Antibody Fv substitutions against a tetratricopeptide repeat protein

Target, a tetratricopeptide repeat protein: MYQESLKISKELGDRSGIVRTLWQMGQIFQEKGNYKEALRCYHNASAIFYELDLPYKDLAGRLIAALKEEIGDALFDKYYEEVTADE

Starting Fv, with each chain numbered sequentially: VH: EVQLLESGPELVRLGASVKVSCKASGYNFTDGIMYWVKQSHGKSLEWIGYIIPYIEITSYNQKFKGKATLTVDKSSSTAFMHLNSLTSEDSAVYYCARSNYHTMSYPDEIYWGQGTSVTVSS VL: DIVMTQAAPSVPVTPGESVSISCRSSKSLVDSDGYNDLYWFLQRPGQSPQLLIYRASNRASGVPDRFSGSGSGTAFTLRISKVEAEDVGVYYCMQGVYAPHTFGGGTKLDVK

Structure prediction before any mutation:
Amino acid sequence: MYQESLKISKELGDRSGIVRTLWQMGQIFQEKGNYKEALRCYHNASAIFYELDLPYKDLAGRLIAALKEEIGDALFDKYYEEVTADE
Amino acid sequence: EVQLLESGPELVRLGASVKVSCKASGYNFTDGIMYWVKQSHGKSLEWIGYIIPYIEITSYNQKFKGKATLTVDKSSSTAFMHLNSLTSEDSAVYYCARSNYHTMSYPDEIYWGQGTSVTVSS
Amino acid sequence: DIVMTQAAPSVPVTPGESVSISCRSSKSLVDSDGYNDLYWFLQRPGQSPQLLIYRASNRASGVPDRFSGSGSGTAFTLRISKVEAEDVGVYYCMQGVYAPHTFGGGTKLDVK
């Protein structure tokens, strides 16, 4: 019980830092026009939000939707297929 | 009771910097999103950006990138906004505002600080 | 940026009357979940803003039922039935769909 609780707390902390880095990297990629890698970063960050049932899952989804608005459905769908195929 | 207490009024010179604080109480500081909003005299409200204290993610209105920097100190339940290279256009009242953003809904609770007046003098 | 337009900068009203305040957006505010992400705030004189309505039509906790919101897409209305003296202030609409989130110019309710 104690060791299991400590493991969960540590894993959550480790994943929080990963999410922050992915979010920041995604914004940098998007700013530089590398939309495929921006999407990969946001998708991976969103996956961690869902895995840990964090209350910010919908915010990640809004960033992905905004990216789709920026680049259009056709290019977005192409990149989304490529990003998810790598899983 | 949710309360956001901002730091007091600032009178600063052109080209200087200012750091506004927003101390939160009455809720779990890492729960929700902290927004910052500018209100120039006689004008509407402008969104500056937000910070998610739990994971310290920030997002900025492009207009304020390079001007504003948002940080938090979780141990003191305090959010900060740093404004650099002040000009007369930065004279305004600045609000912090906390929302209870959730995975399933947009915020239905938004609480505002009392505002911090920043006056930039020559 | 999404432009939020409140065509009337002020509306005079007598206590007991009803009033409607309009807000129009330059783009549909229907989000990916089908909700209109439109908010109404009241800023009373000398005070910070307070939330009245979220998602176009839902009253925030503690807001009297004389406040109601309606509209969808690009056109929204805040209705205040039986206005009271304490309702004086500036009413702002805000969209939360597109970054940067943007506010209308405000409508002052001038309660006589």

Binding was never measured, and all structures and outcomes here are computed predictions.

The first step put heavy I55N, E56H and Y101N into the starting template. I55 had touched target S16 and F49, with a backbone hydrogen bond to R20; E56 had grazed R20; and Y101 had lain against target D58 and L59, hydrogen-bonding to the L59 backbone. According to the prediction, the variant held the target less well. It could not be placed reliably, though losing nonpolar surface at 55 and 101 was a plausible cause.

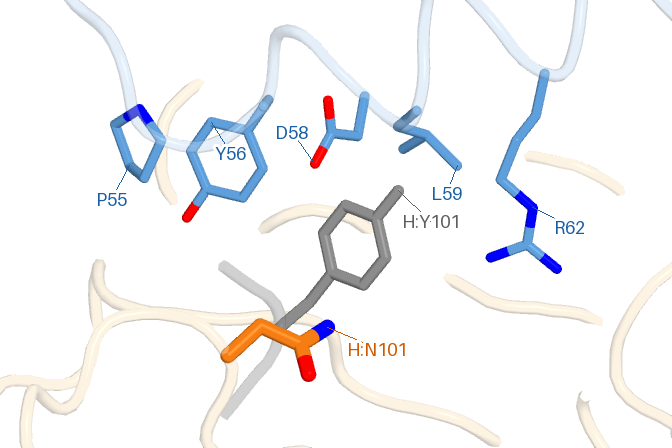
Heavy Y101N overlaid on the earlier pose near target P55, D58 and L59, with the old side chain gray, the new one orange and target residues blue. Only one of the repeated predictions is pictured each time, with dashes for its possible hydrogen bonds; the text follows the consensus of the predictions, so the two can differ.

Next came heavy I52F, I55W and E56W, at the same 55 and 56 sites plus I52, which had rested on target Y56 and L59. Built from the template, this was the weaker predicted binder. Its pose was uncertain, but so many large rings may have crowded the loop.

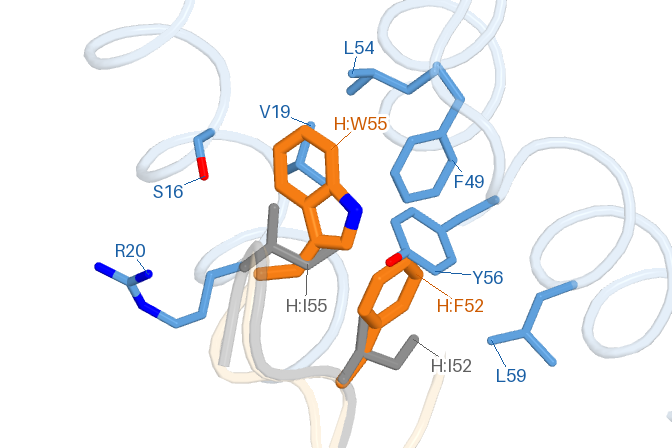
Heavy I55W and I52F overlaid on the earlier pose near target F49, Y56 and L59.

Step three paired heavy I55L, at the site facing target S16, R20 and F49, with light G96T, where glycine's backbone had hydrogen-bonded to target R62. With both included, the binder was expected to outbind the template, and it became the new one. L55 kept the old contacts and added target L54, while T96 kept the backbone bond. Leucine may have fitted this nonpolar patch better, although neither substitution was tested alone and some contacts with target P55 and Y56 disappeared.

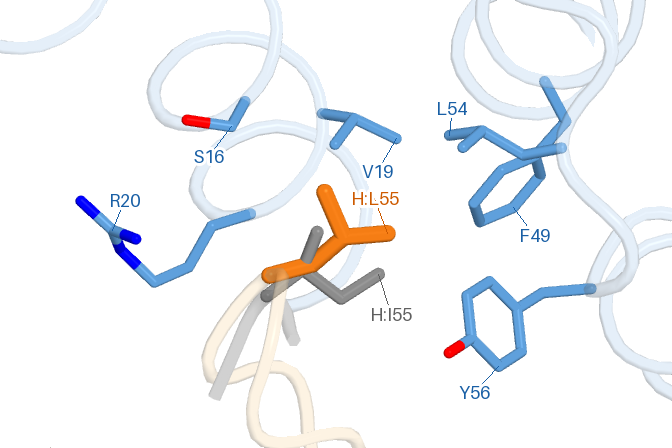
Heavy I55L among target S16, R20, F49 and L54.

Step four tried heavy D31F and light D31E, whose aspartates had only brushed target Y56 and R62, respectively. The pair was modelled as binding the target far worse. No trustworthy pose emerged, and such faint original contacts did not explain the drop.

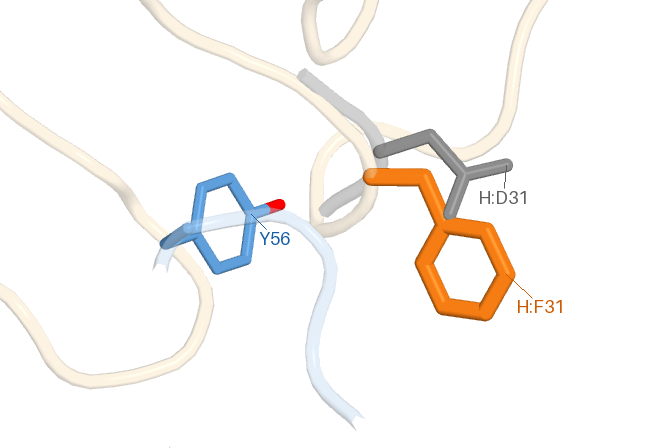
Heavy D31F overlaid on the earlier pose beside target Y56.

Step five combined heavy G32D, Y54F and I57V. The G32 backbone had hydrogen-bonded to target Y56, Y54 had touched target L54, and I57 had sat against target R20 and W23. The bottom line was poorer predicted binding. The new contacts were unresolved; aspartate may have strained the glycine site, or valine may have been too short.

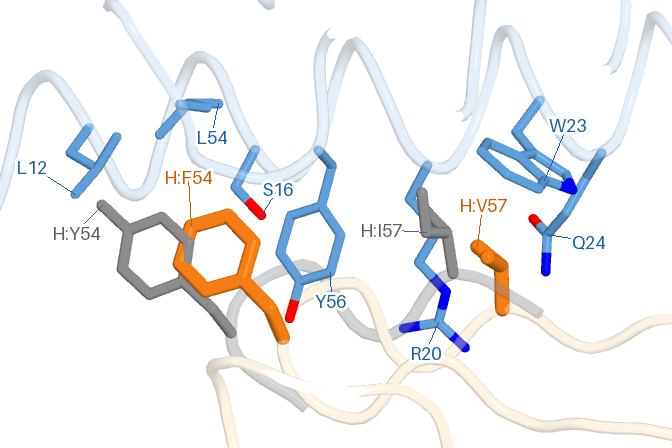
Heavy I57V and Y54F with target R20, W23, L54 and Y56.

Step six made heavy I57L, again facing target R20 and W23, with light Y98L and A99L, where neither old residue had a lasting contact. The prediction had this set holding the target better, so it became the template. Heavy L57 added target F49, light L98 reached A65 and E69, and light L99 met L63. Heavy Y50 also gained target W23, while heavy G32 lost its bond to Y56. Wider nonpolar coverage of the target helices probably helped.

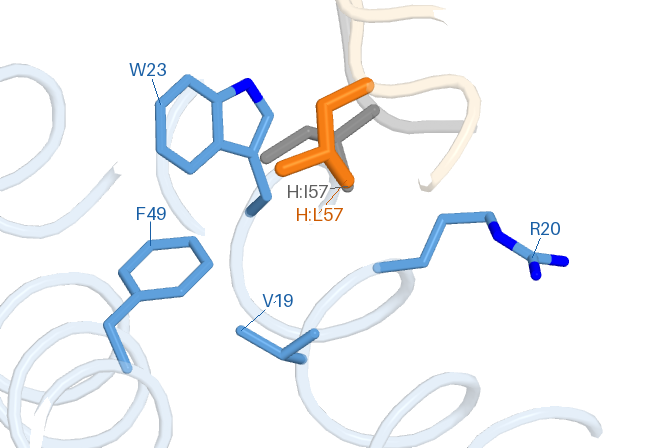
Heavy I57L with target R20, W23 and F49.

Step seven introduced heavy I33L, Y54E and M104P. I33 had touched target L59, Y54 had touched target L54 and Y56, and M104 had no steady partner. This variant was a much stronger predicted binder than the template and replaced it. L33 stayed on L59, E54 both touched and hydrogen-bonded to Y56, and P104 settled against target P55 and L59. Glutamate can accept a bond from a tyrosine hydroxyl and proline can stiffen a loop, so either may have contributed.

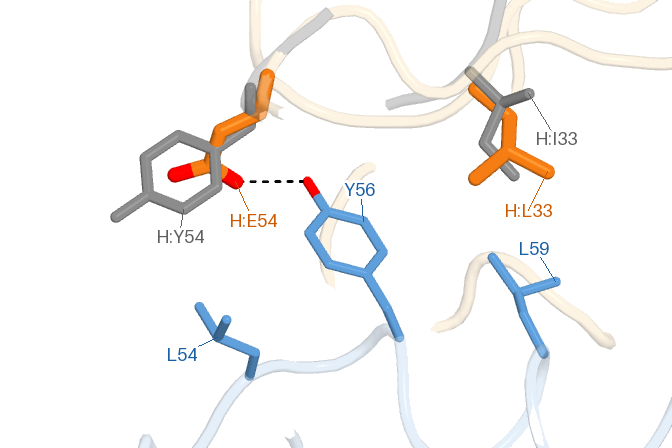
Heavy Y54E and I33L with target L54, Y56 and L59.

Step eight tried heavy S105Q and light L99W. Both old residues had touched target R62, and L99 also touched L63. With these included, the binder was expected to underperform the template. Q105 stayed on R62, but W99 merely grazed target A66, and heavy P104 lost P55. Tryptophan seemed too bulky for the leucine's site.

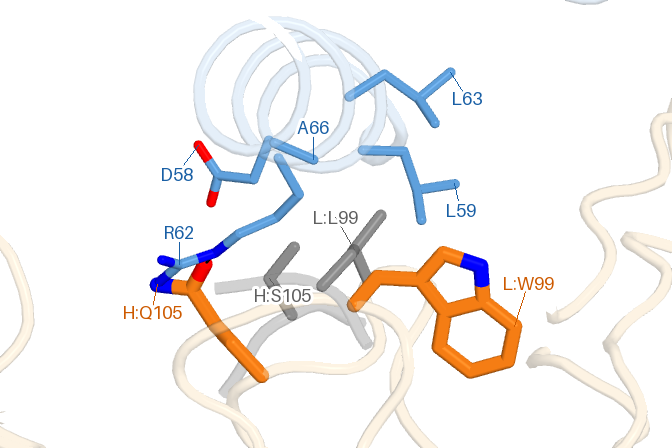
Heavy S105Q and light L99W near target R62, L63 and A66.

Step nine combined heavy Y50F with light D37N and L99I. Y50 had covered target W23 and L59, D37 had a salt bridge to target R62, and L99 lay against R62 and L63. Together they were modelled as binding worse. F50 and I99 kept those contacts, but N37 offered only a hydrogen bond, and heavy P104 lost P55 and L59. Removing a negative charge beside the arginine was a likely cost.

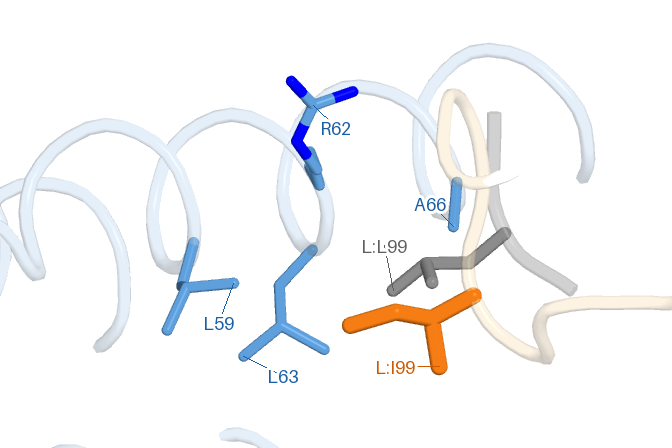
Light L99I with target R62 and L63.

Step ten made heavy L55R and L57M, where L55 had touched target F49 and Y56, and L57 target R20 and W23. The upshot was far poorer predicted binding. The complex could not be modelled with confidence, but arginine would plausibly suit neither the aromatic patch nor nearby R20.

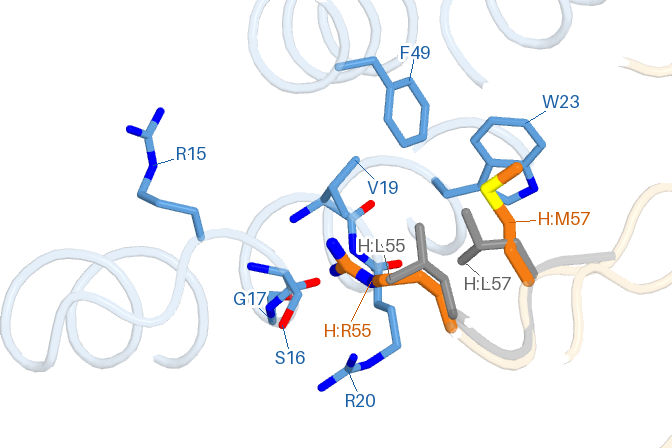
Heavy L55R and L57M overlaid on the earlier pose near target R20, W23 and F49.

Step eleven paired heavy P107A, at a site without steady target contact, with light V97E, where valine's backbone had bonded to target R62. According to the prediction, the pair held the target much less well. E97 formed a salt bridge with R62 and A107 stayed out of contact, but heavy L33 and Y50 lost L59, and heavy K65 lost its salt bridge to target E31. Removing proline may have reshaped the loop and shifted the binder.

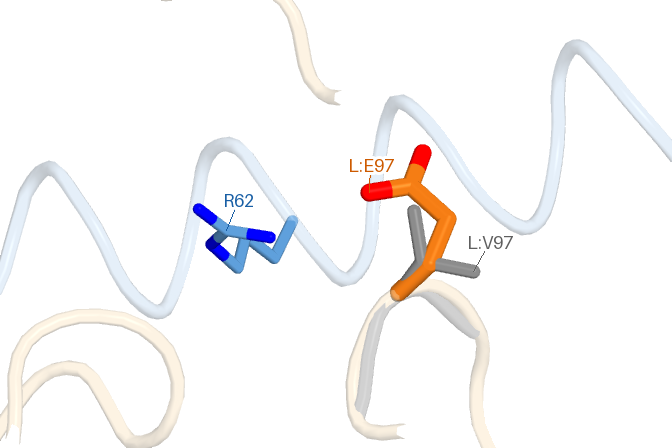
Light V97E beside target R62, with the old binder overlaid on the new pose.

Step twelve brought heavy L57I with light D31E and L98P. L57 had touched target R20 and W23, D31 by now had a salt bridge to target R62, and L98 lay on target A65 and E69. This was a weaker predicted binder than the template. I57 added target V19 and F49, but light E31 hardly reached R62, P98 lost contact, and heavy Y50 left W23 and L59. Those losses probably outweighed the gains; glutamate's extra length may have misplaced the charge.

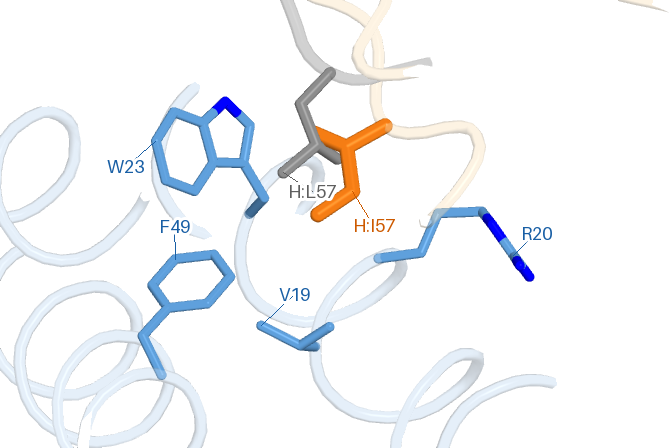
Heavy L57I with target V19, R20, W23 and F49.

Step thirteen tried heavy L33M and E54F, where L33 had touched target L59 and E54 had hydrogen-bonded to target Y56. Carrying both, the binder was expected to fall far short of the template. M33 and F54 still touched those partners, but the hydrogen bond was gone, heavy L55 lost F49, and heavy Y101 and P104 lost P55. Together with step seven, this suggested that 54 benefited from a well-placed hydrogen-bond acceptor.

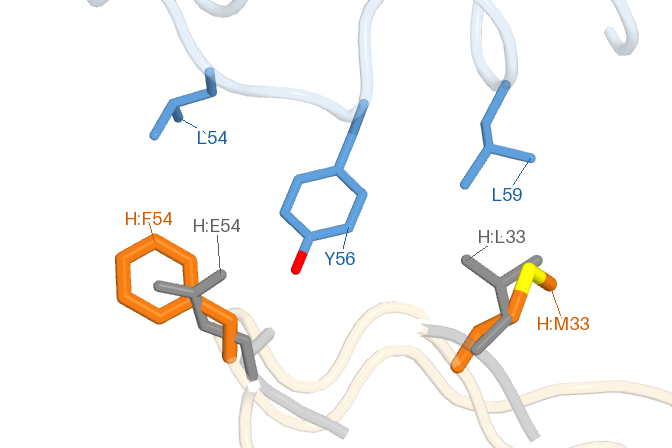
Heavy E54F and L33M with target L54, Y56 and L59.

Step fourteen combined heavy I52A and T103S with light V97E. I52 had touched target Y56 and L59, T103 had no stable partner, and the V97 backbone had bonded to target R62. The set was modelled as binding about the same, and the template stayed. A52 kept only Y56, S103 remained out of contact, and E97 added a salt bridge to the backbone bond. That gain may have offset lost packing, which also cast suspicion on P107A in step eleven.

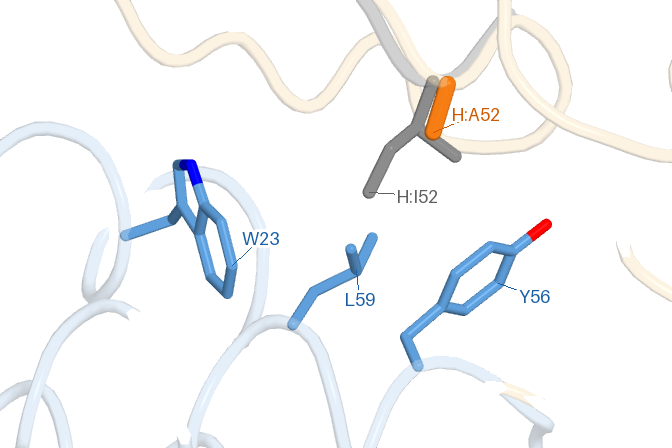
Heavy I52A with target W23, Y56 and L59.

Step fifteen made heavy Y50F, S59V and Y106G. Y50 had covered target W23 and L59, S59 had grazed target L63, and Y106 had skimmed target D58 and R62. The net result was much poorer predicted binding. V59 gained W23 and L63, but F50 lost W23, G106 lost contact, and heavy Y101 and P104 left P55. Since F50 had kept W23 in step nine, crowding by valine or a loop loosened by glycine seemed plausible.

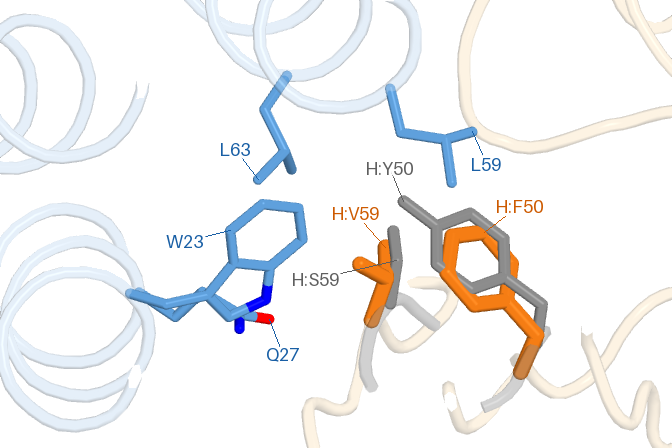
Heavy Y50F and S59V near target W23, L59 and L63.

Step sixteen introduced heavy Y101S, Y106E and I110F. Y101 had rested on target P55, Y106 had lightly touched target D58 and R62, and I110 had no regular contact. The prediction had this variant holding the target less well. S101 only brushed P55, E106 and F110 made no steady contact, heavy P104 lost P55 and L59, and light D33 came close to the like-charged target D58. The tyrosines may have been supporting the loop's shape.

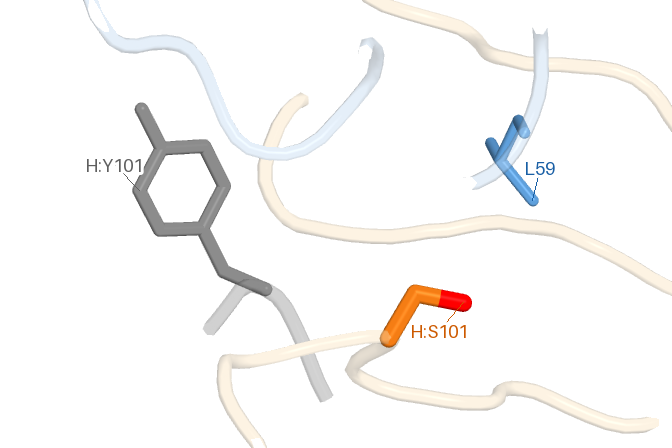
Heavy Y101S near target L59, with the old binder overlaid on the new pose.

The best design came from step seven and carried heavy I33L, Y54E, I55L, I57L and M104P with light G96T, Y98L and A99L. It was predicted to bind far better than the start, with moderate confidence in the modelled interface.

Final design: VH: EVQLLESGPELVRLGASVKVSCKASGYNFTDGLMYWVKQSHGKSLEWIGYIIPELELTSYNQKFKGKATLTVDKSSSTAFMHLNSLTSEDSAVYYCARSNYHTPSYPDEIYWGQGTSVTVSS VL: DIVMTQAAPSVPVTPGESVSISCRSSKSLVDSDGYNDLYWFLQRPGQSPQLLIYRASNRASGVPDRFSGSGSGTAFTLRISKVEAEDVGVYYCMQTVLLPHTFGGGTKLDVK

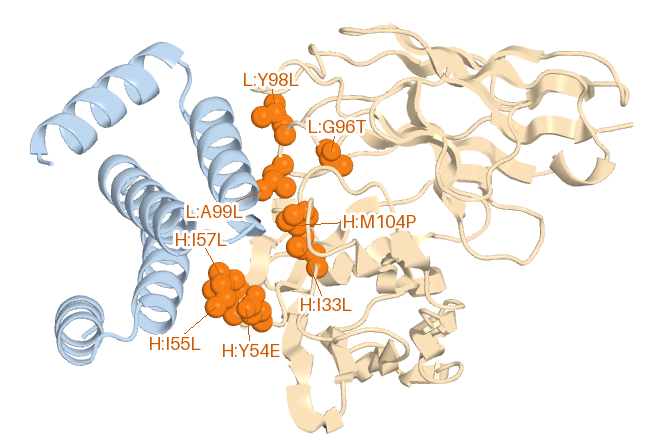
The whole final complex, with the target pale blue, the binder pale orange and side chains that differ from the start as orange spheres.

For this target, the predictions favored medium-sized nonpolar side chains along the helices: heavy L55 on target F49 and Y56, heavy L57 on R20 and W23, heavy L33 on L59, and light L98 and L99 across L63, A65 and E69. They also favored heavy E54 bonding to target Y56, with heavy Y50 over W23 and L59, and heavy Y101 and P104 against P55. Target R62 was best met by light D31 and D37 and the backbones of light 96 and 97, while heavy K65 and light K27 paired with target E31 and E69.

The predictions argued against tryptophan at heavy 55 or light 99, polar or charged residues at heavy 55, lengthening light D31, neutralizing light D37, and replacing heavy Y101, Y106 or P107. Every substitution was tested in a group, so these single-position preferences remained inferences.